The target is the ribonuclease P protein component.

Target sequence: MRQPESSRTARSKRAFSNSYFTLYAGFPSTKKQELKLAFGARTGTAVVRNKAKRLAREAFRLNRHQLPVGIEIVIAAKKGIGALSRRKLRGQILDLFEYACKLSPPSFSEAVRPGDTSERC

Starting binder: NYEEKLVKKLKKELKKIIKELKKLARKIEKELKKLVGEGNPEIIEKYSIDDADIAGIGILIVSYYAYTGIVNVEMYEQLMEYVVEEFNKPQ

Predicted complex (target, then binder):
Amino acid sequence: MRQPESSRTARSKRAFSNSYFTLYAGFPSTKKQELKLAFGARTGTAVVRNKAKRLAREAFRLNRHQLPVGIEIVIAAKKGIGALSRRKLRGQILDLFEYACKLSPPSFSEAVRPGDTSERC
Amino acid sequence: NYEEKLVKKLKKELKKIIKELKKLARKIEKELKKLVGEGNPEIIEKYSIDDADIAGIGILIVSYYAYTGIVNVEMYEQLMEYVVEEFNKPQ
Repeated sequence: MRQPESSRTARSKRAFSNSYFTLYAGFPSTKKQELKLAFGARTGTAVVRNKAKRLAREAFRLNRHQLPVGIEIVIAAKKGIGALSRRKLRGQILDLFEYACKLSPPSFSEAVRPGDTSERC
Repeated sequence: NYEEKLVKKLKKELKKIIKELKKLARKIEKELKKLVGEGNPEIIEKYSIDDADIAGIGILIVSYYAYTGIVNVEMYEQLMEYVVEEFNKPQ
């Protein structure tokens, strides 16, 4: 078998984009939830970027109970976040977590042995 | 060890790829402006490549290495952190 389906499913990327951010989600075979932030210098001043980072970390903390086990989240900022009020910036970030909370980790049985006892989630 | 050497090599290649993608994104934006004029910002934005798109490509490449088994989970985490940090650098 050239590529087992398990490897592709277990590591597949999912993405969600709004006007100011893109969220990338993966399940890299750990139980640990992780957040990484890619806010480049072109997205805003250091003050704006740090504010957005704080809001993203807060949203991550508040949503940990609803986030899937083992999810790795990377949020990348787009241009123009500096023009947003704190309320609008927070709303744009919370939309990302609304999407992430609905994701499901890949099943082990779906990835490796379809139809055996490991198909239980 | 082998894993440490491979991670260093892959980081070097990812840095080159990210740099080339940024150059390509600038070239595409310039060409779009020539074709449609700066008065068409919606078209320029729709077809331009931004930093979020390039970050996604970097994430996809690292995920492919994990998918193929070339890197283990620890190496994957190092490479993902590296990709993210390339976008957090000043300029």

Nothing here is measured in a lab: every structure and every outcome is a computer prediction.

## Val84 and Phe87

Would swapping the binder's valine 84 to leucine and phenylalanine 87 to alanine weaken binding? Yes, greatly, by prediction. In the starting design, our first parent sequence, Val84 rests on target Lys36, Leu37 and Ala38, while Phe87 covers Ala38 and forms a backbone hydrogen bond with target Gly40. The variant has no reliable placement. Crowding at 84 or the missing ring at 87 could be responsible.

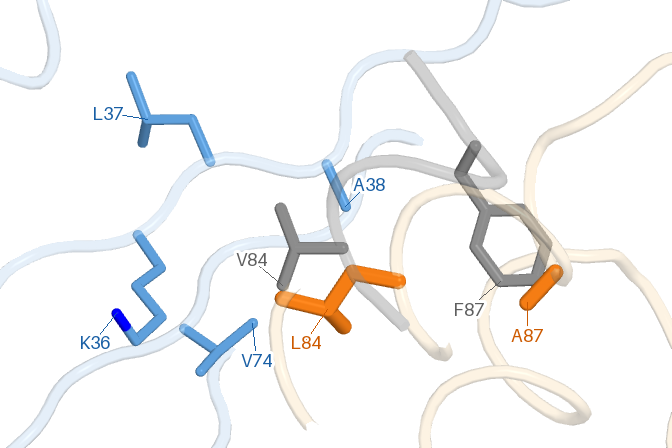
Valine 84 to leucine and phenylalanine 87 to alanine, with old side chains gray, new ones orange, and target Lys36, Leu37, Ala38 and Val74 blue. The close-ups each come from a single predicted structure, whose polar contacts are dashed; the text counts only contacts that most of the models share.

## Leu60 and Ala66

Do leucine 60 to serine and alanine 66 to leucine undermine what the parent sequence does well? No, they are predicted to build on it. Position 60 makes no lasting target contact either way, but Leu66 reaches target Pro28, which alanine does not. That nonpolar contact is the likelier cause, though neither swap is tested alone. Both enter the parent sequence.

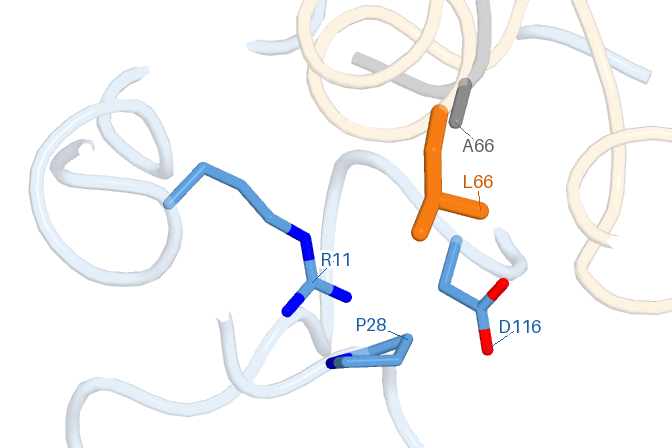
Alanine 66 to leucine, near target Arg11, Pro28 and Asp116.

## Tyr67 and Glu77

Will the target be held less tightly after tyrosine 67 to aspartate and glutamate 77 to lysine? No, about as tightly, in the prediction. Asp67 lies against target Arg11, as tyrosine does. Glu77 pairs with target Lys36 but sits near the like charges of target Glu34 and Glu72; Lys77 pairs with Glu34 instead, perhaps an even trade. Neither swap is kept.

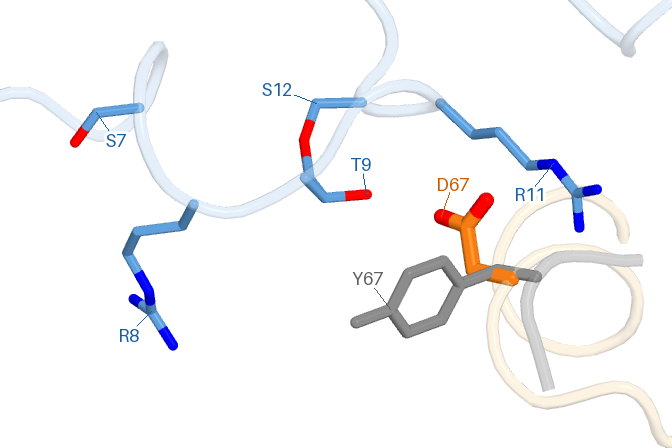
Tyrosine 67 to aspartate, near target Ser7, Arg8 and Arg11.

## Tyr76

We need a binder at least as good as the parent sequence, so does tyrosine 76 to threonine clear that bar? No, it is predicted to fall far short. Tyr76, on the fourth helix, presses against target Pro28 and Glu72 and hydrogen-bonds to the latter. Threonine is probably too short to do either job, and the variant finds no convincing fit.

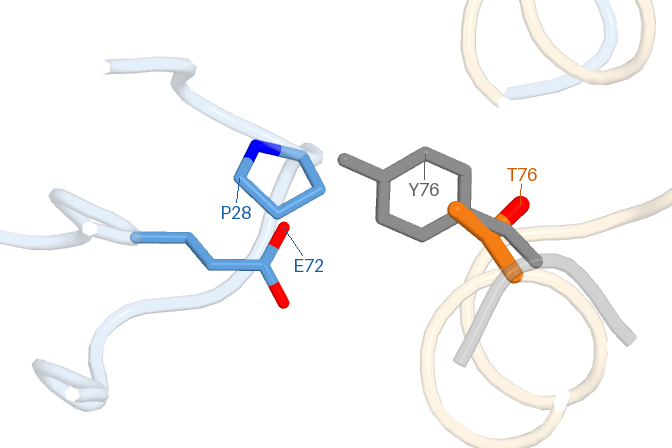
Tyrosine 76 to threonine, beside target Pro28 and Glu72.

## Tyr76 again

Would tyrosine 76 to glutamate bind less well than the parent sequence? Yes, predicted binding is weaker. Glu76 still meets target Pro28, but the hydrogen bond to target Glu72 gives way to a likely repulsion between acids. Binder Met80 gains contacts with target Glu72 and Val74, apparently without making up the loss. Tyrosine stays.

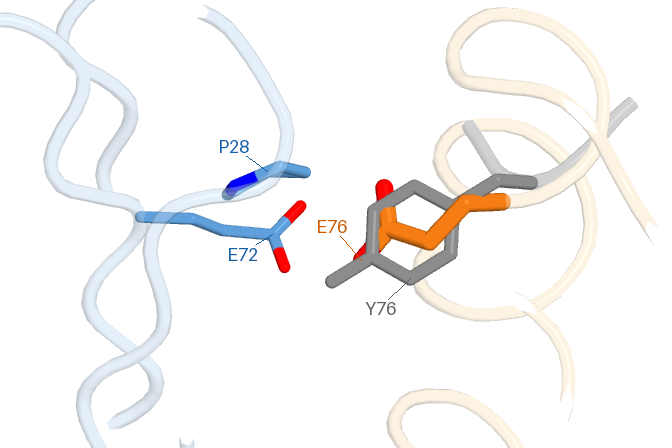
Tyrosine 76 to glutamate, beside target Pro28 and Glu72.

## Ile59

Does isoleucine 59 to lysine undermine the parent sequence? Yes, severely, according to the prediction. Ile59, on the third helix, nestles against target Tyr24 and Val74. With lysine, no dependable arrangement emerges, plausibly because burying a charge against these largely nonpolar side chains is costly.

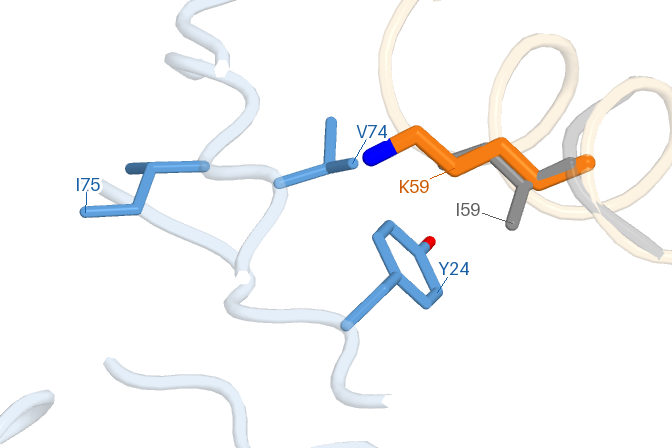
Isoleucine 59 to lysine, overlaid on the parent sequence's pose near target Tyr24, Val74 and Ile75.

## Ala52 and Thr68

Will binding loosen after alanine 52 to methionine and threonine 68 to glutamate? Yes, it is expected to loosen greatly. Ala52 touches target Ala76, and its backbone hydrogen-bonds to target Tyr24. Met52 spreads over target Phe21, Thr22 and Ala76 through Lys78, but loses that bond, so wider contact need not mean a better fit. Glu68 loses threonine's faint touch on target Gly115 and may share the blame.

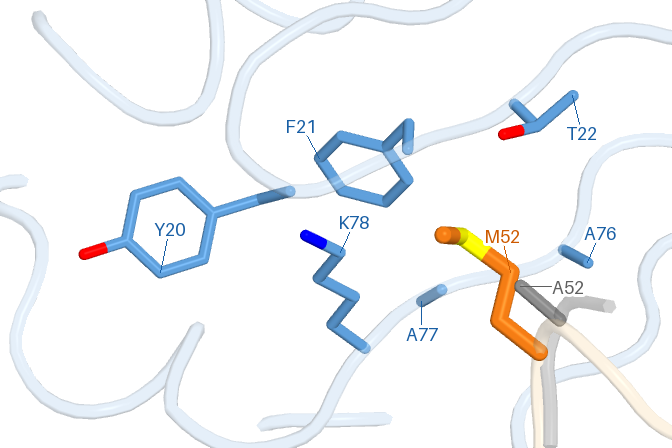
Alanine 52 to methionine, among target Phe21, Thr22, Ala76, Ala77 and Lys78.

## Asp53 and Tyr76

Can a variant with aspartate 53 to leucine and tyrosine 76 to leucine at least match the parent sequence? No, it falls far short in the prediction, with no trustworthy position on the target. Asp53 only grazes target Tyr24, whereas Tyr76 gives target Glu72 a hydrogen bond that leucine cannot supply. The other swaps at 76 cast suspicion there, without clearing Leu53.

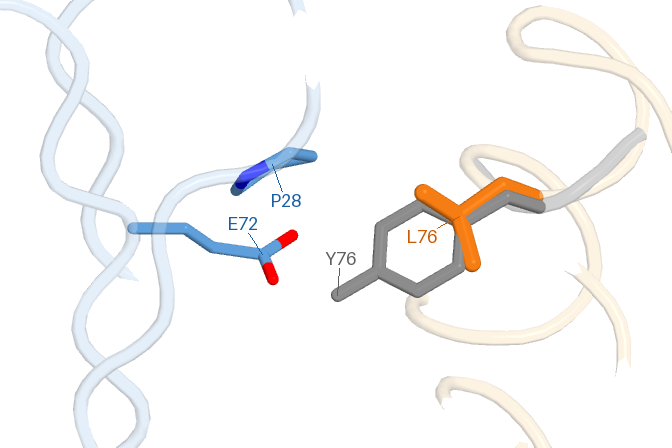
Tyrosine 76 to leucine, overlaid on the parent sequence's pose beside target Pro28 and Glu72.

## Arg26 and Thr68

Would arginine 26 to aspartate with threonine 68 to glutamine bind less well? No, about as well, by prediction. The first swap removes a positive charge near target Arg42, and the second a glancing contact with target Gly115. Neither new residue engages the target consistently, so easing a possible repulsion brings no evident gain. The parent sequence stands.

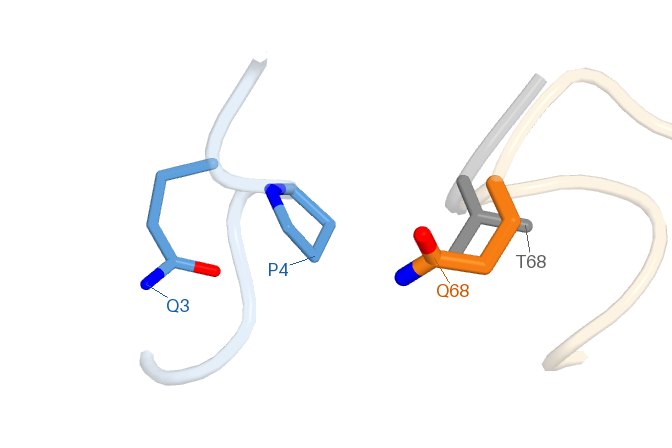
Threonine 68 to glutamine, near target Gln3 and Pro4.

## Asp50

Does aspartate 50 to asparagine undermine the interface? No, it improves predicted binding and joins the parent sequence. In this binder loop, Asp50 only brushes target Lys78, while Asn50 settles against it. Binder Ala52 also reaches Lys78, and binder Glu45 gains a salt bridge to target Lys79. An acid might seem the natural partner for lysine, but the neutral amide appears to seat this region better.

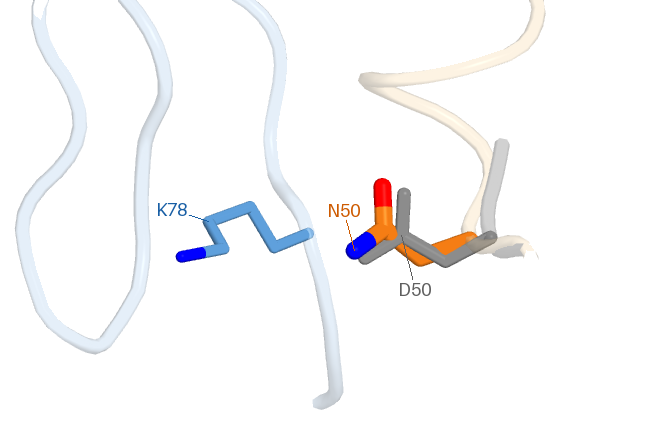
Aspartate 50 to asparagine, beside target Lys78.

## Asn50 and Phe87

Will the target be bound less tightly after asparagine 50 to arginine and phenylalanine 87 to valine? Yes, much less tightly, as modelled. Arg50 still contacts target Lys78 but brings like charges together, and Val87 offers target Ala38 a smaller side chain. The binder shifts, its Asp51 and Ala52 gaining hydrogen bonds to the backbone of target Gly40 and Ala77, respectively. Either swap could drive the loss.

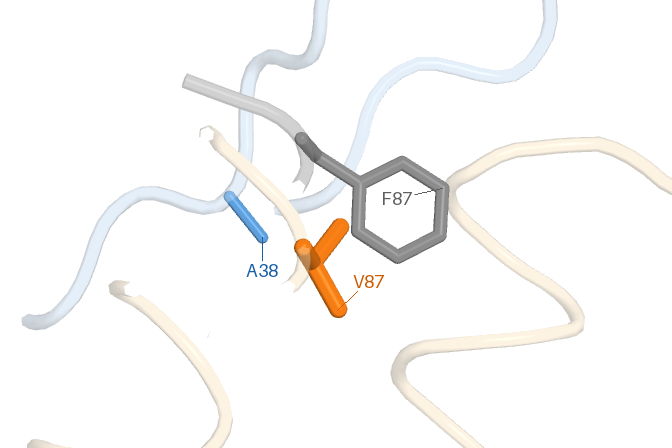
Phenylalanine 87 to valine, beside target Ala38.

## Asn50 and Tyr67

Do asparagine 50 to histidine and tyrosine 67 to isoleucine meet the standard of the parent sequence? No, predicted binding falls short. His50 only skims target Lys78. Ile67 gives up tyrosine's packing against target Ser7 and Arg11 and its hydrogen bonds to the backbone of target Ser6 and Ser7. Both losses may matter.

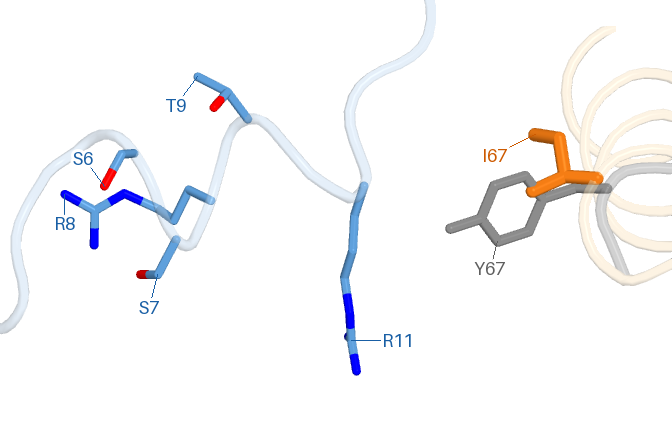
Tyrosine 67 to isoleucine, near target Ser6, Ser7 and Arg11.

## Asn40 and Asn50

Would asparagine 40 to glutamate with asparagine 50 to aspartate bind less well? Yes, that is the prediction. Loop position 40 has no regular target partner either way. With aspartate back at 50, the binder's packing on target Lys78 fades, and its Glu29 replaces its Glu45 as the partner of target Lys79. This fits the earlier preference for Asn50, though Glu40 may contribute.

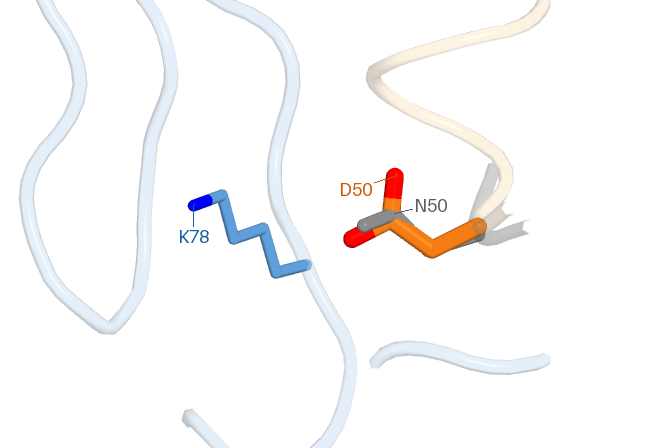
Asparagine 50 to aspartate, beside target Lys78.

## Glu77

Does glutamate 77 to lysine, on its own, undermine the parent sequence? No, it is predicted to keep pace. The salt bridge to target Lys36 disappears, but so does the likely repulsion from target Glu34 and Glu72, and these effects may cancel. Lys77 hardly reaches Glu34 this time, and binder Tyr67 stops packing against target Ser7. Glutamate is retained.

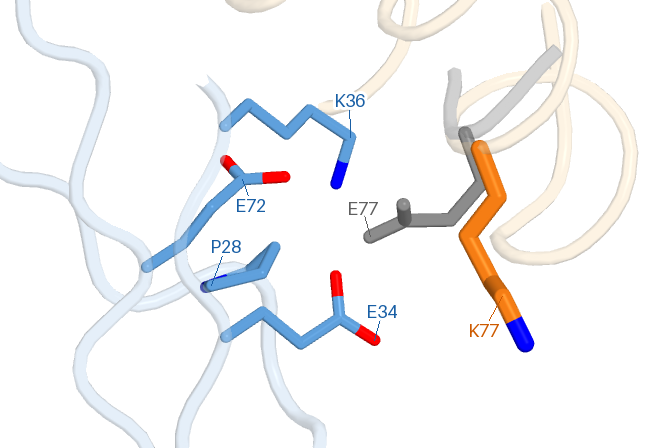
Glutamate 77 to lysine, near target Glu34, Lys36 and Glu72.

## Leu66

Will the grip slacken after leucine 66 to histidine? No, computed binding is about equal. Both side chains lean on target Pro28, suggesting that reaching the proline matters more than being strictly nonpolar. Leucine stays in the parent sequence.

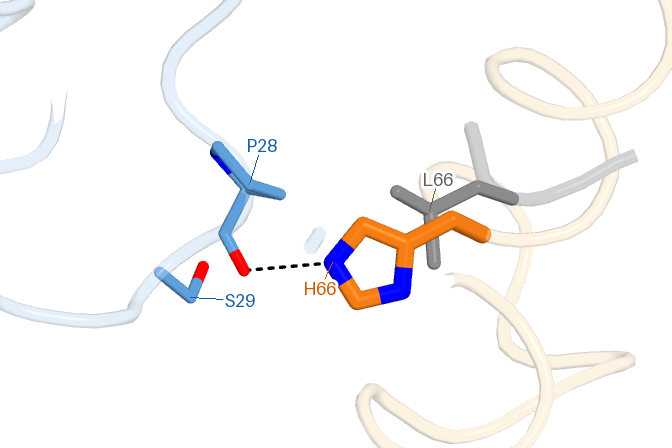
Leucine 66 to histidine, beside target Pro28 and Ser29.

## Thr68 and Gln78

Is a variant with threonine 68 to serine and glutamine 78 to glutamate at least as good as the parent sequence? Yes, it is predicted to match it. Neither position holds a persistent target contact before or after, which may explain why losing a methyl group and adding a charge matter so little. Neither swap is carried forward.

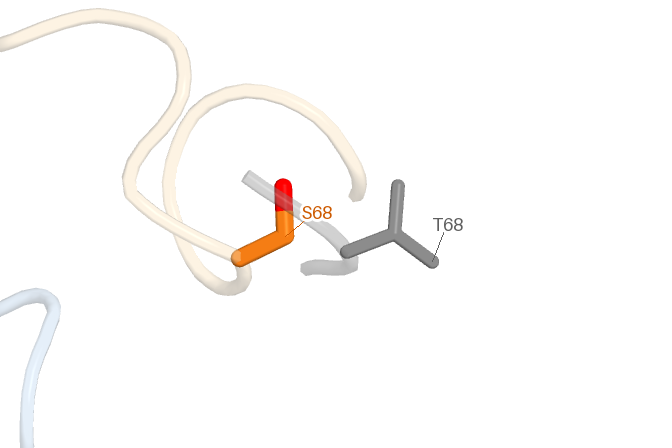
Threonine 68 to serine, with no target residue close enough to draw.

## Ala52 and Glu77

Would alanine 52 to tryptophan with glutamate 77 to aspartate bind less well? Yes, far less well by prediction, with no credible docked structure. Ala52 fits against target Tyr24, Ala76 and Lys78, where a bulky indole probably lacks room. The shorter Asp77 might miss target Lys36, but the tolerance for lysine at 77 makes tryptophan the stronger suspect.

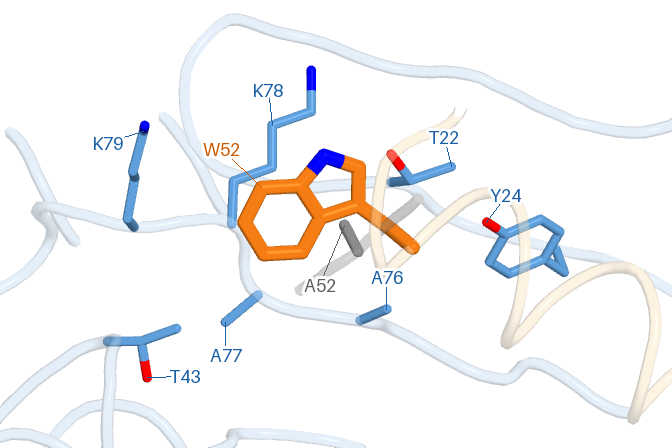
Alanine 52 to tryptophan, among target Thr22, Tyr24, Ala76 and Lys78.

## Lys22 and Phe87

Do lysine 22 to phenylalanine and phenylalanine 87 to methionine undermine the parent sequence? No, they are predicted to improve on it, and both are kept. On the first helix, Lys22 has no stable target partner, whereas Phe22 lies against target Arg42, possibly because aromatic rings attract cations. Met87 preserves contact with target Ala38, while binder Tyr67 loses its packing on target Ser7. Neither swap can take sole credit.

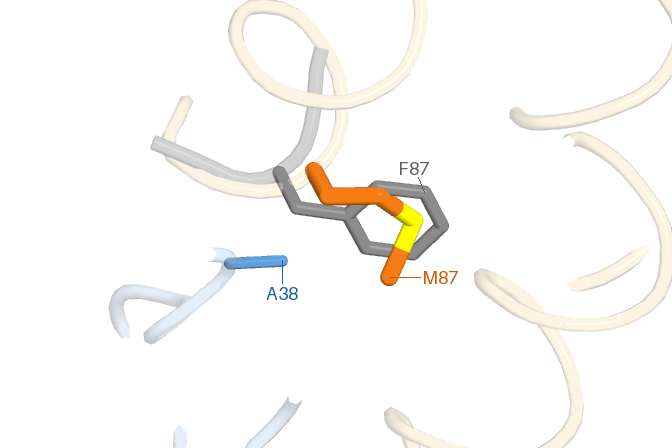
Phenylalanine 87 to methionine, beside target Ala38.

## What does this target want?

That last variant is the best overall, and is predicted to bind far better than the start. It carries lysine 22 to phenylalanine, aspartate 50 to asparagine, leucine 60 to serine, alanine 66 to leucine and phenylalanine 87 to methionine.

Final binder: NYEEKLVKKLKKELKKIIKELFKLARKIEKELKKLVGEGNPEIIEKYSINDADIAGIGISIVSYYLYTGIVNVEMYEQLMEYVVEEMNKPQ

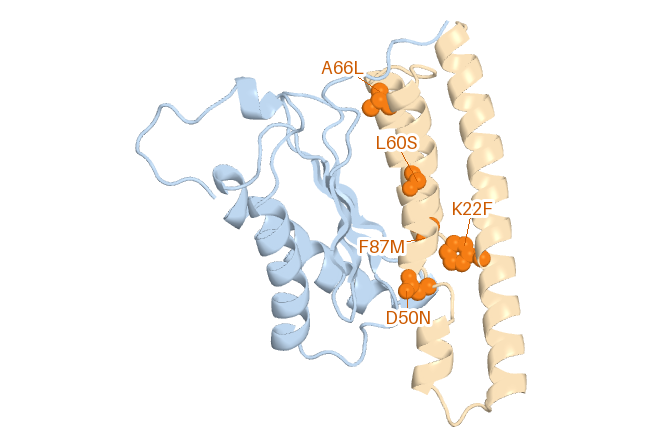
The final complex, with the target pale blue, the binder pale orange, and side chains that differ from the start as orange spheres.

The predictions most clearly favor a binder with tyrosine at 76 against target Pro28 and Glu72, nonpolar isoleucine at 59 against target Tyr24 and Val74, and neutral asparagine at 50 beside target Lys78. Paired swaps suggest, less firmly, a small residue at 52, an aromatic at 22 facing target Arg42, and Val84 with methionine or phenylalanine at 87 over target Ala38. Leucine or histidine serves at 66 to reach target Pro28, while binder positions 26, 68, 77 and 78 allow some freedom.

They disfavor replacing the binder's Tyr76 or putting lysine at 59 and, on the evidence of paired swaps, adding bulk at 52, shrinking 87 or placing arginine at 50.